# Design review: a minibinder against dihydrofolate reductase

The binder covers a patch of dihydrofolate reductase where helices and loops meet, with exposed leucines and a proline bordered by charged side chains. All structures and binding outcomes here come from computation, and none is an experimental measurement.

Target sequence: MIIMIYACDENNAIGKDGDLPWRQSTDLQHFKSITSGGTIVMGRKTWESLPGKLPNRRHVVLTRGVRTDVETATFDEILEMAKSQDLFVIGGGEIYELFLPHTDIIHRTIIHCVVEQPDTFAPEIDDSKFTLDEEKFVDKSPRDQYDMTFQKLLIRHSL

Starting binder, 65 residues in three helices: LEELLKEFKKIYEEEKKYGVVSGKFARSVKLFEKLYEENKNKKDKKLKKAYKYVMKRKEEKLSLL

Predicted structure:
């Protein structure tokens, strides 16, 4: 399956100036909990924004080129891999857009803030294609800036 | 070198306080990795010491992710 994971503000913003526009330790732990032990799929910009390889995860960067620092795959190779394993699409915005038509599960965190002048957004989610399966409001911890809501969306199958 | 290390320490301490990892931290780490790789055949004790300091903090931060 293809599983998408992201955090956004109240206006669907996911980034500003190449970074997350918030400090949300609780959402970081949520991301770790969901993706640990799995295969994470990302664009070049997202790979380059990581401080290194994340523990206990297979990293795959979407490219037609070859890199020496990380495993790479083409779009079609990733779709083929998804037939036999769960793949976690972790960004960025162009990568979310590319995989949305093939996505089975969306883990969305709503960070309860409004980012000033964001430059990157999550894809628009069509309510006719996804149903809200789970939702949990979480109060901010002392290490968080904002309250947040964790959502799990599932693909709707044609009847 | 010294200014780069000062900036790294500032980013590291702020993010440690809140238990987070940012793109600023990642870019700073990668800058030191590049500097070290480009100069590893030179006997630059200050660069090697700074690199080791940064790599230890990188591994600590990765444990949060």
């Amino acid at each position: 399956m293809i599983i998408m994971i992201y955090a956004c503000d109240e206006n669907n913003a996911i980034g500003k100036d190449g970074d997350l526009p918030w400090r949300q330790s609780t959402d970081l732990q949520h991301f770790k909990s969901i993706t640990s032990g799995g295969t994470i799929v990302m664009g070049r910009k997202t790979w380059e924004s990581l401080p290194g390889k994340l523990p206990n995860r297979r990293h795959v960067v979407l490219t037609r080129g070859v890199r020496t620092d990380v495993e790479t795959a083409t779009f079609d190779e990733i779709l083929e891999m998804a037939k036999s394993q769960d793949l976690f699409v972790i960004g960025g915005g162009e990568i979310y857009e590319l995989f949305l038509p093939h996505t089975d599960i969306i883990h969305r965190t709503i960070i309860h803030c409004v980012v000033e002048q964001p430059d990157t957004f999550a894809p628009e989610i069509d309510d006719s294609k996804f149903t809200l399966d789970e939702e949990k409001f979480v109060d901010k911890s002392p290490r968080d800036q904002y309250d947040m809501t964790f959502q799990k969306l599932l693909i709707r199958h044609s009847l | 070198l010294e200014e780069l290390l000062k900036e790294f320490k500032k980013i590291y301490e702020e993010e440690k306080k809140y238990g987070v990892v940012s793109g600023k931290f990642a870019r700073s780490v990668k800058l030191f990795e590049k500097l070290y790789e480009e100069n590893k055949n030179k006997k630059d004790k200050k660069l090697k010491k700074a690199y080791k300091y940064v790599m230890k903090r990188k591994e600590e931060k990765l444990s949060l992710l």

In the starting model, the end of binder helix 1 and the following loop lie against target R23 and S25. Helix 2 runs from target D19 across E48 to P51, and the binder's C-terminus reaches target L28, K32, L54 and R57. Each round applies binder substitutions to the running best, initially this design.

## 1. A26L/L64F

Binder A26, in helix 2, rests against target S49, L50 and P51, while the backbone of L64, in helix 3, hydrogen-bonds to target Q29. Set against the target, A26L/L64F shows a large loss in predicted affinity. No reliable bound arrangement emerges. Leucine may need more room than the alanine site offers, though the phenylalanine could also be responsible.

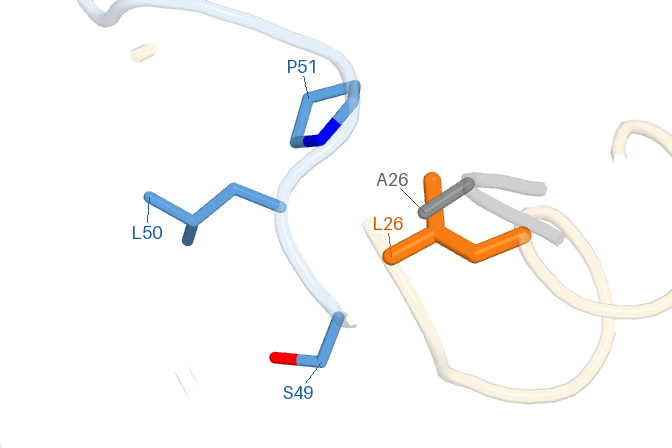
A26L beside target S49, L50 and P51, with the old side chain gray, the new one orange and target residues blue. Throughout, dashed lines are the polar contacts of just the one model drawn; the description keeps to bonds found in a majority of the models.

## 2. K16M/G19P/L65P

Binder K16 grazes target R143, and loop residue G19 makes a backbone hydrogen bond to target S25. The terminal L65 lies against target L28, P51 and L54, its backbone bonded to R57. The computed verdict on K16M/G19P/L65P is much weaker binding. The model cannot place this variant with confidence. Proline restricts the backbone and lacks an amide hydrogen, so it plausibly disturbs two positions that bind through their main chain.

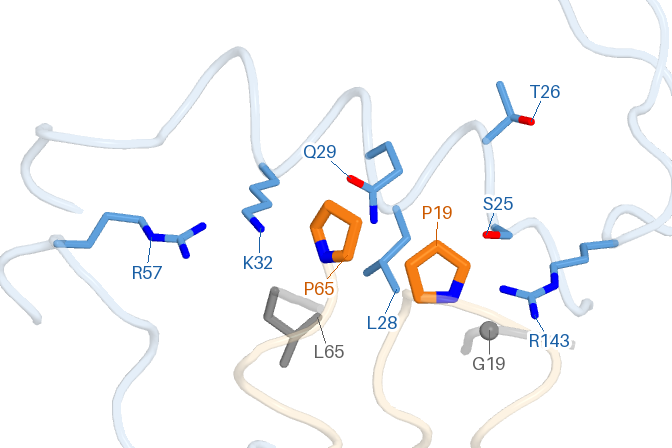
G19P and L65P, laid onto the earlier design's pose, near target S25, L28 and R57.

## 3. Y18I/S63V/L65R

Binder Y18, in helix 1, leans on target R23, the S63 backbone bonds to target K32, and L65 sits among nonpolar target side chains. Compared with the running best, the predicted outcome for Y18I/S63V/L65R is a large loss. The binding geometry is again uncertain. Arginine would bring positive charge to a greasy site beside target R57, a likely liability, although the substitutions cannot be separated.

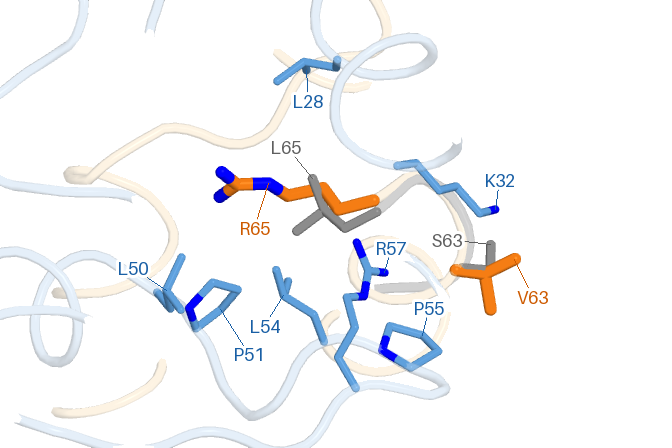
L65R and S63V with target L28, K32, L54 and R57.

## 4. A26Y/L65F

Aromatic rings replace binder A26 and L65, which both touch target P51. The modelled interaction with the target suffers badly in A26Y/L65F. With no trustworthy pose to inspect, crowding by one or both rings is only an inference.

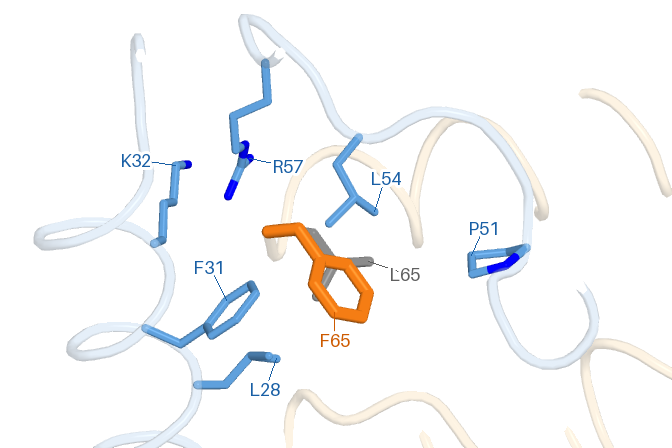
L65F among target L28, F31, P51, L54 and R57.

## 5. Y18H/G23V/K30H

Binder Y18 contacts target R23. In helix 2, the G23 backbone bonds to target D19, and K30 lies against target E48 while bonding to the L50 backbone. Y18H/G23V/K30H is predicted to improve binding, and it becomes the running best.

H18 stays on target R23. V23 keeps the backbone bond and adds packing against target D19 and S49. H30 bonds to the backbones of target E48 and L50 and rests on P51. Binder L62 also reaches target P55, while binder R27 loses its salt bridge to D19. Closer packing along helix 2 may outweigh that loss, and valine or histidine could each contribute.

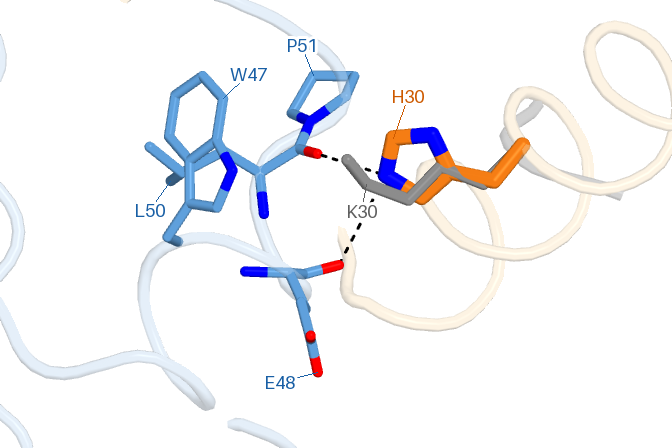
K30H beside target W47, E48, L50 and P51.

## 6. V23F/A26Y

Binder V23 covers target D19 and S49, and A26, a helical turn away, meets target L50 and P51. Relative to the running best, V23F/A26Y sharply reduces predicted binding. No dependable complex results. Two large rings on this face could hold helix 2 away from the target.

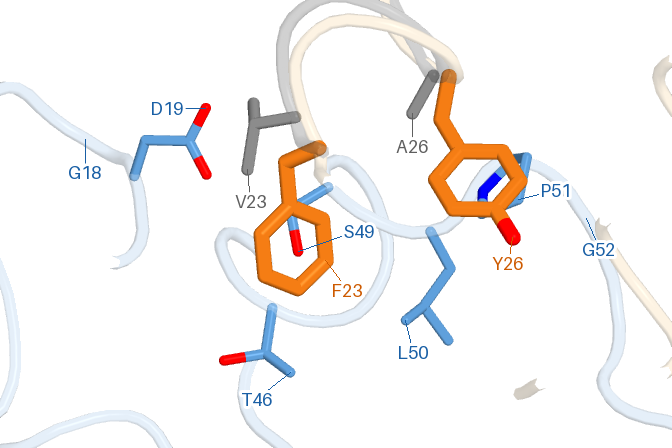
V23F and A26Y, laid onto the earlier design's pose, near target D19, S49, L50 and P51.

## 7. V23I/A26H/L64H

Binder V23 and A26 again face target D19 and the S49 to P51 stretch, while L64 only brushes target L28 and K32. Variant V23I/A26H/L64H shows a large loss in computed affinity. Its position on the target is unresolved. Isoleucine is a modest step from valine, so the ring at position 26 is the stronger suspect, though it is not tested alone.

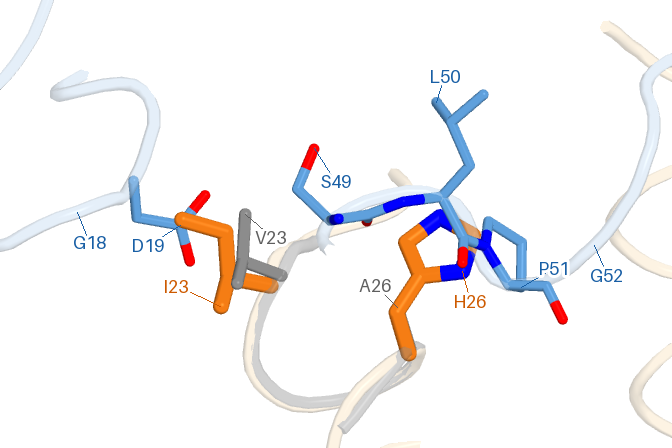
V23I and A26H, laid onto the earlier design's pose, near target D19, S49, L50 and P51.

## 8. E15D/L65M

Binder E15, in helix 1, has no lasting contact with the target. L65 touches target L28, P51 and L54 and bonds to R57. The verdict for E15D/L65M is greatly improved predicted binding, making it the running best.

D15 remains out of contact. M65 keeps target P51, L54 and the backbone bond to R57. Binder R27 gains a bond to the target G18 backbone, and binder V20 leaves target S25. Unbranched, flexible methionine may settle into the nonpolar site more easily than leucine, but the contacts do not explain so large a gain, and D15 could act indirectly.

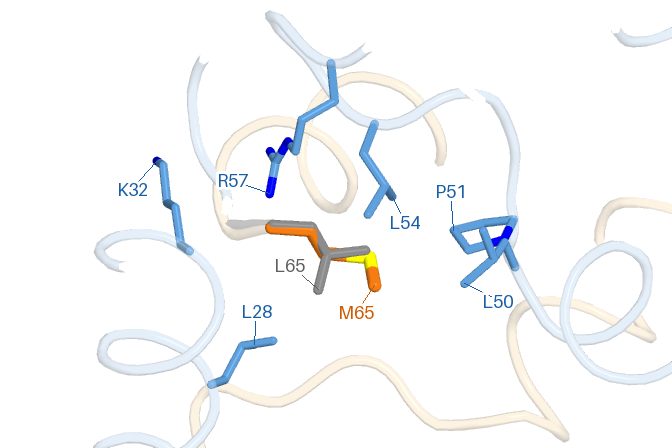
L65M among target L28, P51, L54 and R57.

## 9. H30K/M65L

Both positions return to their starting residues. Binder H30 bonds to the target E48 and L50 backbones and touches P51, while M65 contacts target P51, L54 and R57. Against the running best, the modelled outcome for H30K/M65L is a large loss.

K30 bonds to the backbones of target W47, E48 and L50 but leaves P51. L65 contacts target L28, P51, L54 and R57. Binder L62 also loses target P51, and binder R27 its bond to G18. Since D15 is still present, H30, M65 or both appear valuable, perhaps for their fit around the proline.

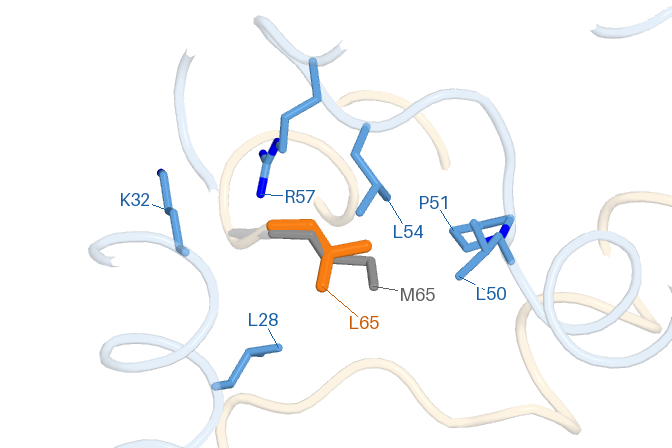
M65L among target L28, P51, L54 and R57.

## 10. K61M/S63E

In helix 3, binder K61 makes no persistent target contact, and S63 bonds through its backbone to target K32. The predicted interaction benefits from K61M/S63E, which is carried forward as the running best. M61 stays clear of the target and E63 keeps the same bond, so the contacts offer no explanation. A more negative helix end might suit target K32 and R57, or the new residues might stabilize the helix.

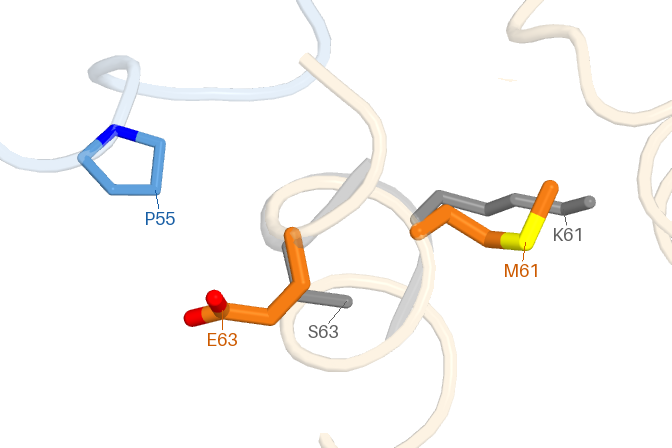
S63E and K61M, shown with target P55.

## 11. A26K/M65F

Binder A26 sits on target S49, L50 and P51, and M65 on target L28, P51 and L54. A26K/M65F is expected to impair binding severely.

K26 bonds to the target S49 backbone but loses L50, while F65 retains methionine's partners. Binder K16 gains a backbone bond to target R143, but V23 loses both its bond to target D19 and its packing on S49. The long lysine may displace helix 2, though a poor phenylalanine fit is also possible.

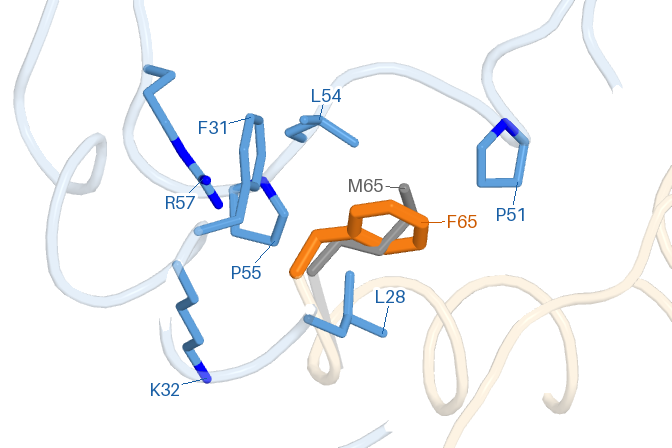
M65F among target L28, F31, P51, L54 and R57.

## 12. A26I/L62V

Binder A26 contacts target S49 to P51, and L62, in helix 3, covers target P51 and G52. What A26I/L62V does to predicted binding is reduce it greatly. I26 keeps alanine's partners, and V62 trades target G52 for P55. Binder V21 comes off target P51, and V23 loses its bond to D19. Extra bulk at 26 may shift neighboring residues, and the shorter valine may cover the target loop less well.

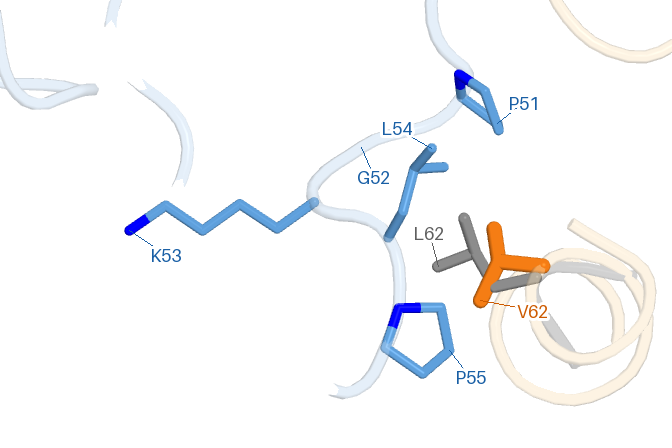
L62V beside target P51, G52 and P55.

## 13. E14R/A26S

Binder E14, in helix 1, packs and forms a salt bridge with target R23, while A26 faces target S49 to P51. Variant E14R/A26S shows essentially no change in predicted affinity, so the running best stands.

R14 has no stable contact. S26 bonds to the target S49 backbone and keeps L50 and P51, and binder L62 picks up target L54. Serine is probably small enough for the site. The salt bridge seems dispensable, unless the new contacts offset its loss.

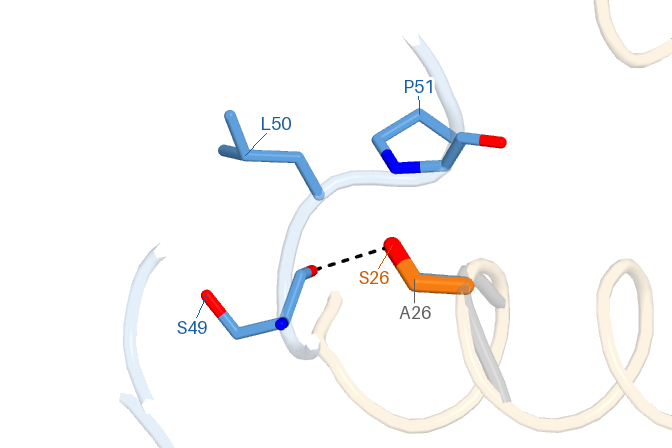
A26S beside target S49, L50 and P51.

## 14. V21I/A26W

Binder V21, in the loop, touches target P51, as does A26, which also meets S49 and L50. The computed verdict for V21I/A26W is that binding worsens greatly.

W26 keeps alanine's partners and bonds to the target S49 backbone, and binder K58 bonds to the P51 backbone. However, I21 has no lasting contact, binder F25 leaves target P51, and V23 leaves S49. Tryptophan plausibly makes its own contacts by wedging its neighbors away.

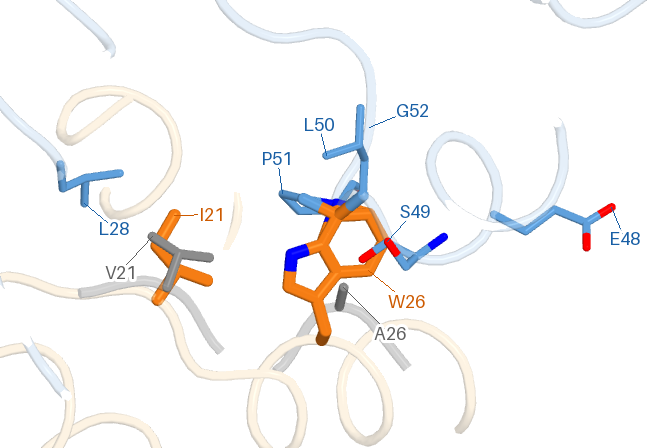
A26W and V21I near target S49, L50 and P51.

## 15. H18F/V23L

Binder H18 rests on target R23, while V23 lies against target D19 and S49 with a backbone bond to D19. Next to the running best, the predicted outcome for H18F/V23L is a wash, and neither substitution is kept. F18 still meets target R23, and L23 retains the packing without the bond. Apparently another ring can serve at 18, and position 23 has room for a somewhat larger aliphatic group.

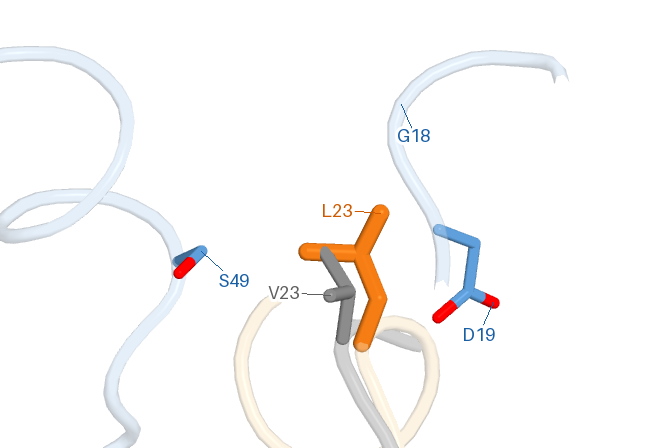
V23L beside target G18, D19 and S49.

## 16. R27Q/L64V

Binder R27, in helix 2, now only skims target G18, and L64 has marginal contact with target L28 and K32. The modelled interaction is practically unaffected by R27Q/L64V, leaving the running best in place. Q27 holds no regular contact, and the V64 backbone bonds to target Q29. Both side chains seem peripheral.

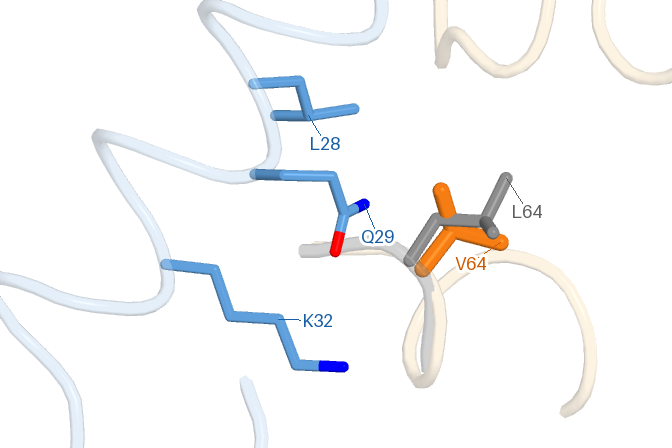
L64V near target L28, Q29 and K32.

## 17. E14W/M65Y

Binder E14 pairs with target R23, and M65 lies among target L28, P51 and L54. E14W/M65Y probably impairs binding, according to the model.

W14 packs against target R23 without a salt bridge. Y65 keeps methionine's contacts, including the R57 bond, and also reaches target F31. Round 13 loses the same salt bridge at no net cost, which points tentatively to tyrosine, whose rigid ring and hydroxyl may suit this nonpolar site poorly.

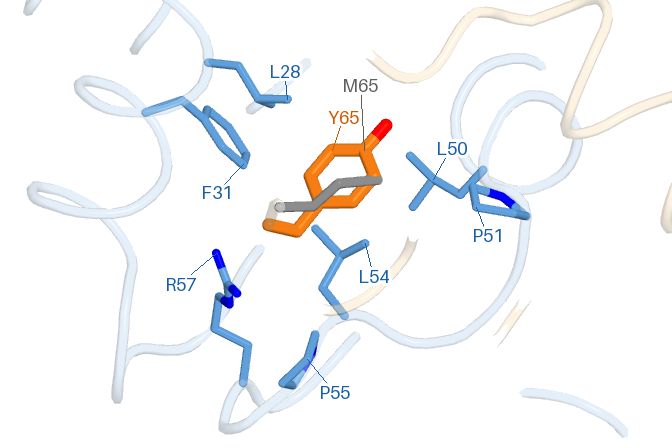
M65Y among target L28, F31, P51, L54 and R57.

## 18. A26S/K58R

Binder A26 rests on target S49 to P51, and K58, in helix 3, is just within reach of target P51 and G52. A26S/K58R does essentially nothing to predicted binding, and the running best is retained. S26 adds a bond to the target S49 backbone, R58 settles against P51, and binder L62 reaches target L54. Serine again appears to fit, but the added contacts bring no net gain.

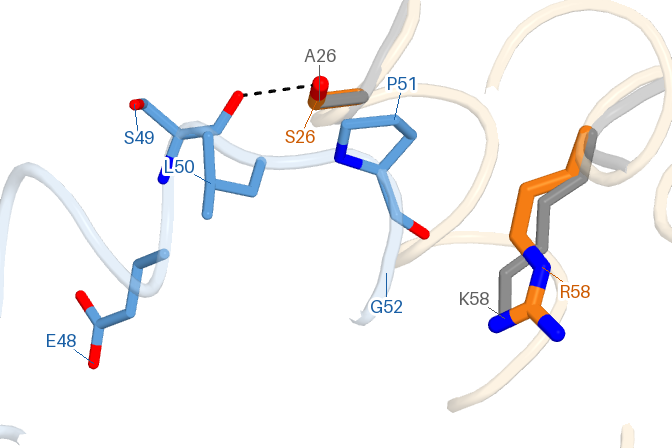
A26S and K58R near target S49, L50, P51 and G52.

## 19. H18W/S22Y/A26V

Binder H18 contacts target R23, loop residue S22 lightly touches target D19, and A26 meets target S49 to P51. Variant H18W/S22Y/A26V shows a large loss in predicted affinity.

W18 extends to target R143, D144 and Q145. Y22 spreads over target D19, L20, W22 and R23, bonding to the W22 and R23 backbones. V26 keeps alanine's partners, but binder V23 leaves target S49 and F25 leaves P51. The new rings or the branched valine may tilt helix 2 off its seat, at a cost the wider footprint does not repay.

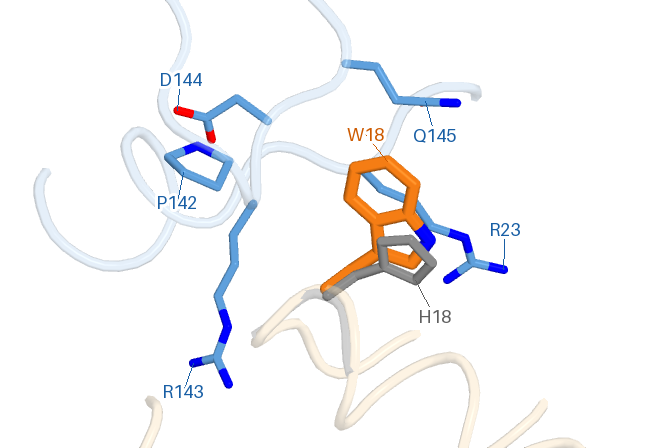
H18W with target R23, R143, D144 and Q145.

## What the predictions favor on this target

The best design overall comes from round 10 and carries E15D/Y18H/G23V/K30H/K61M/S63E/L65M. It has a confidently modelled interface and is predicted to bind far better than the start.

Final binder: LEELLKEFKKIYEEDKKHGVVSVKFARSVHLFEKLYEENKNKKDKKLKKAYKYVMKRKEEMLELM

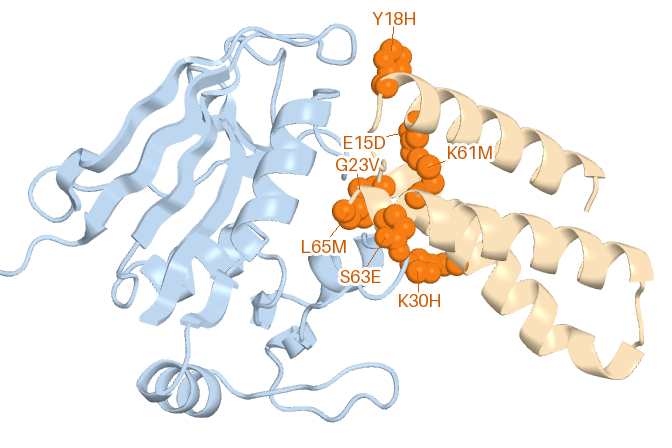
The final complex, with the target pale blue, the binder pale orange and side chains that differ from the start as orange spheres.

The predictions favor a close fit around target P51, which binder V21, F25, A26, H30, L62 and M65 all touch. Position 26 appears to need a small side chain. Alanine and serine are accommodated, whereas every variant with something larger loses heavily in predicted binding, although each carries other substitutions too.

On the same helix, the models support valine or leucine at 23 against target D19 and S49, and histidine at 30, where it combines bonds to the target backbone with packing on P51. At 65 they favor flexible, nonpolar methionine among target L28, P51 and L54, with its backbone bonded to R57. Histidine or phenylalanine at 18 covers target R23. Glycine at 19 and glutamate at 63 are worth keeping with their backbone bonds to target S25 and K32, while positions 14, 27, 58 and 64 look more tolerant.

The predictions argue against bulk at 26, proline at 19, and proline, arginine or aromatic rings at 65. They also caution against extra contacts at the rim that come at the expense of the fit over target S49 to P51.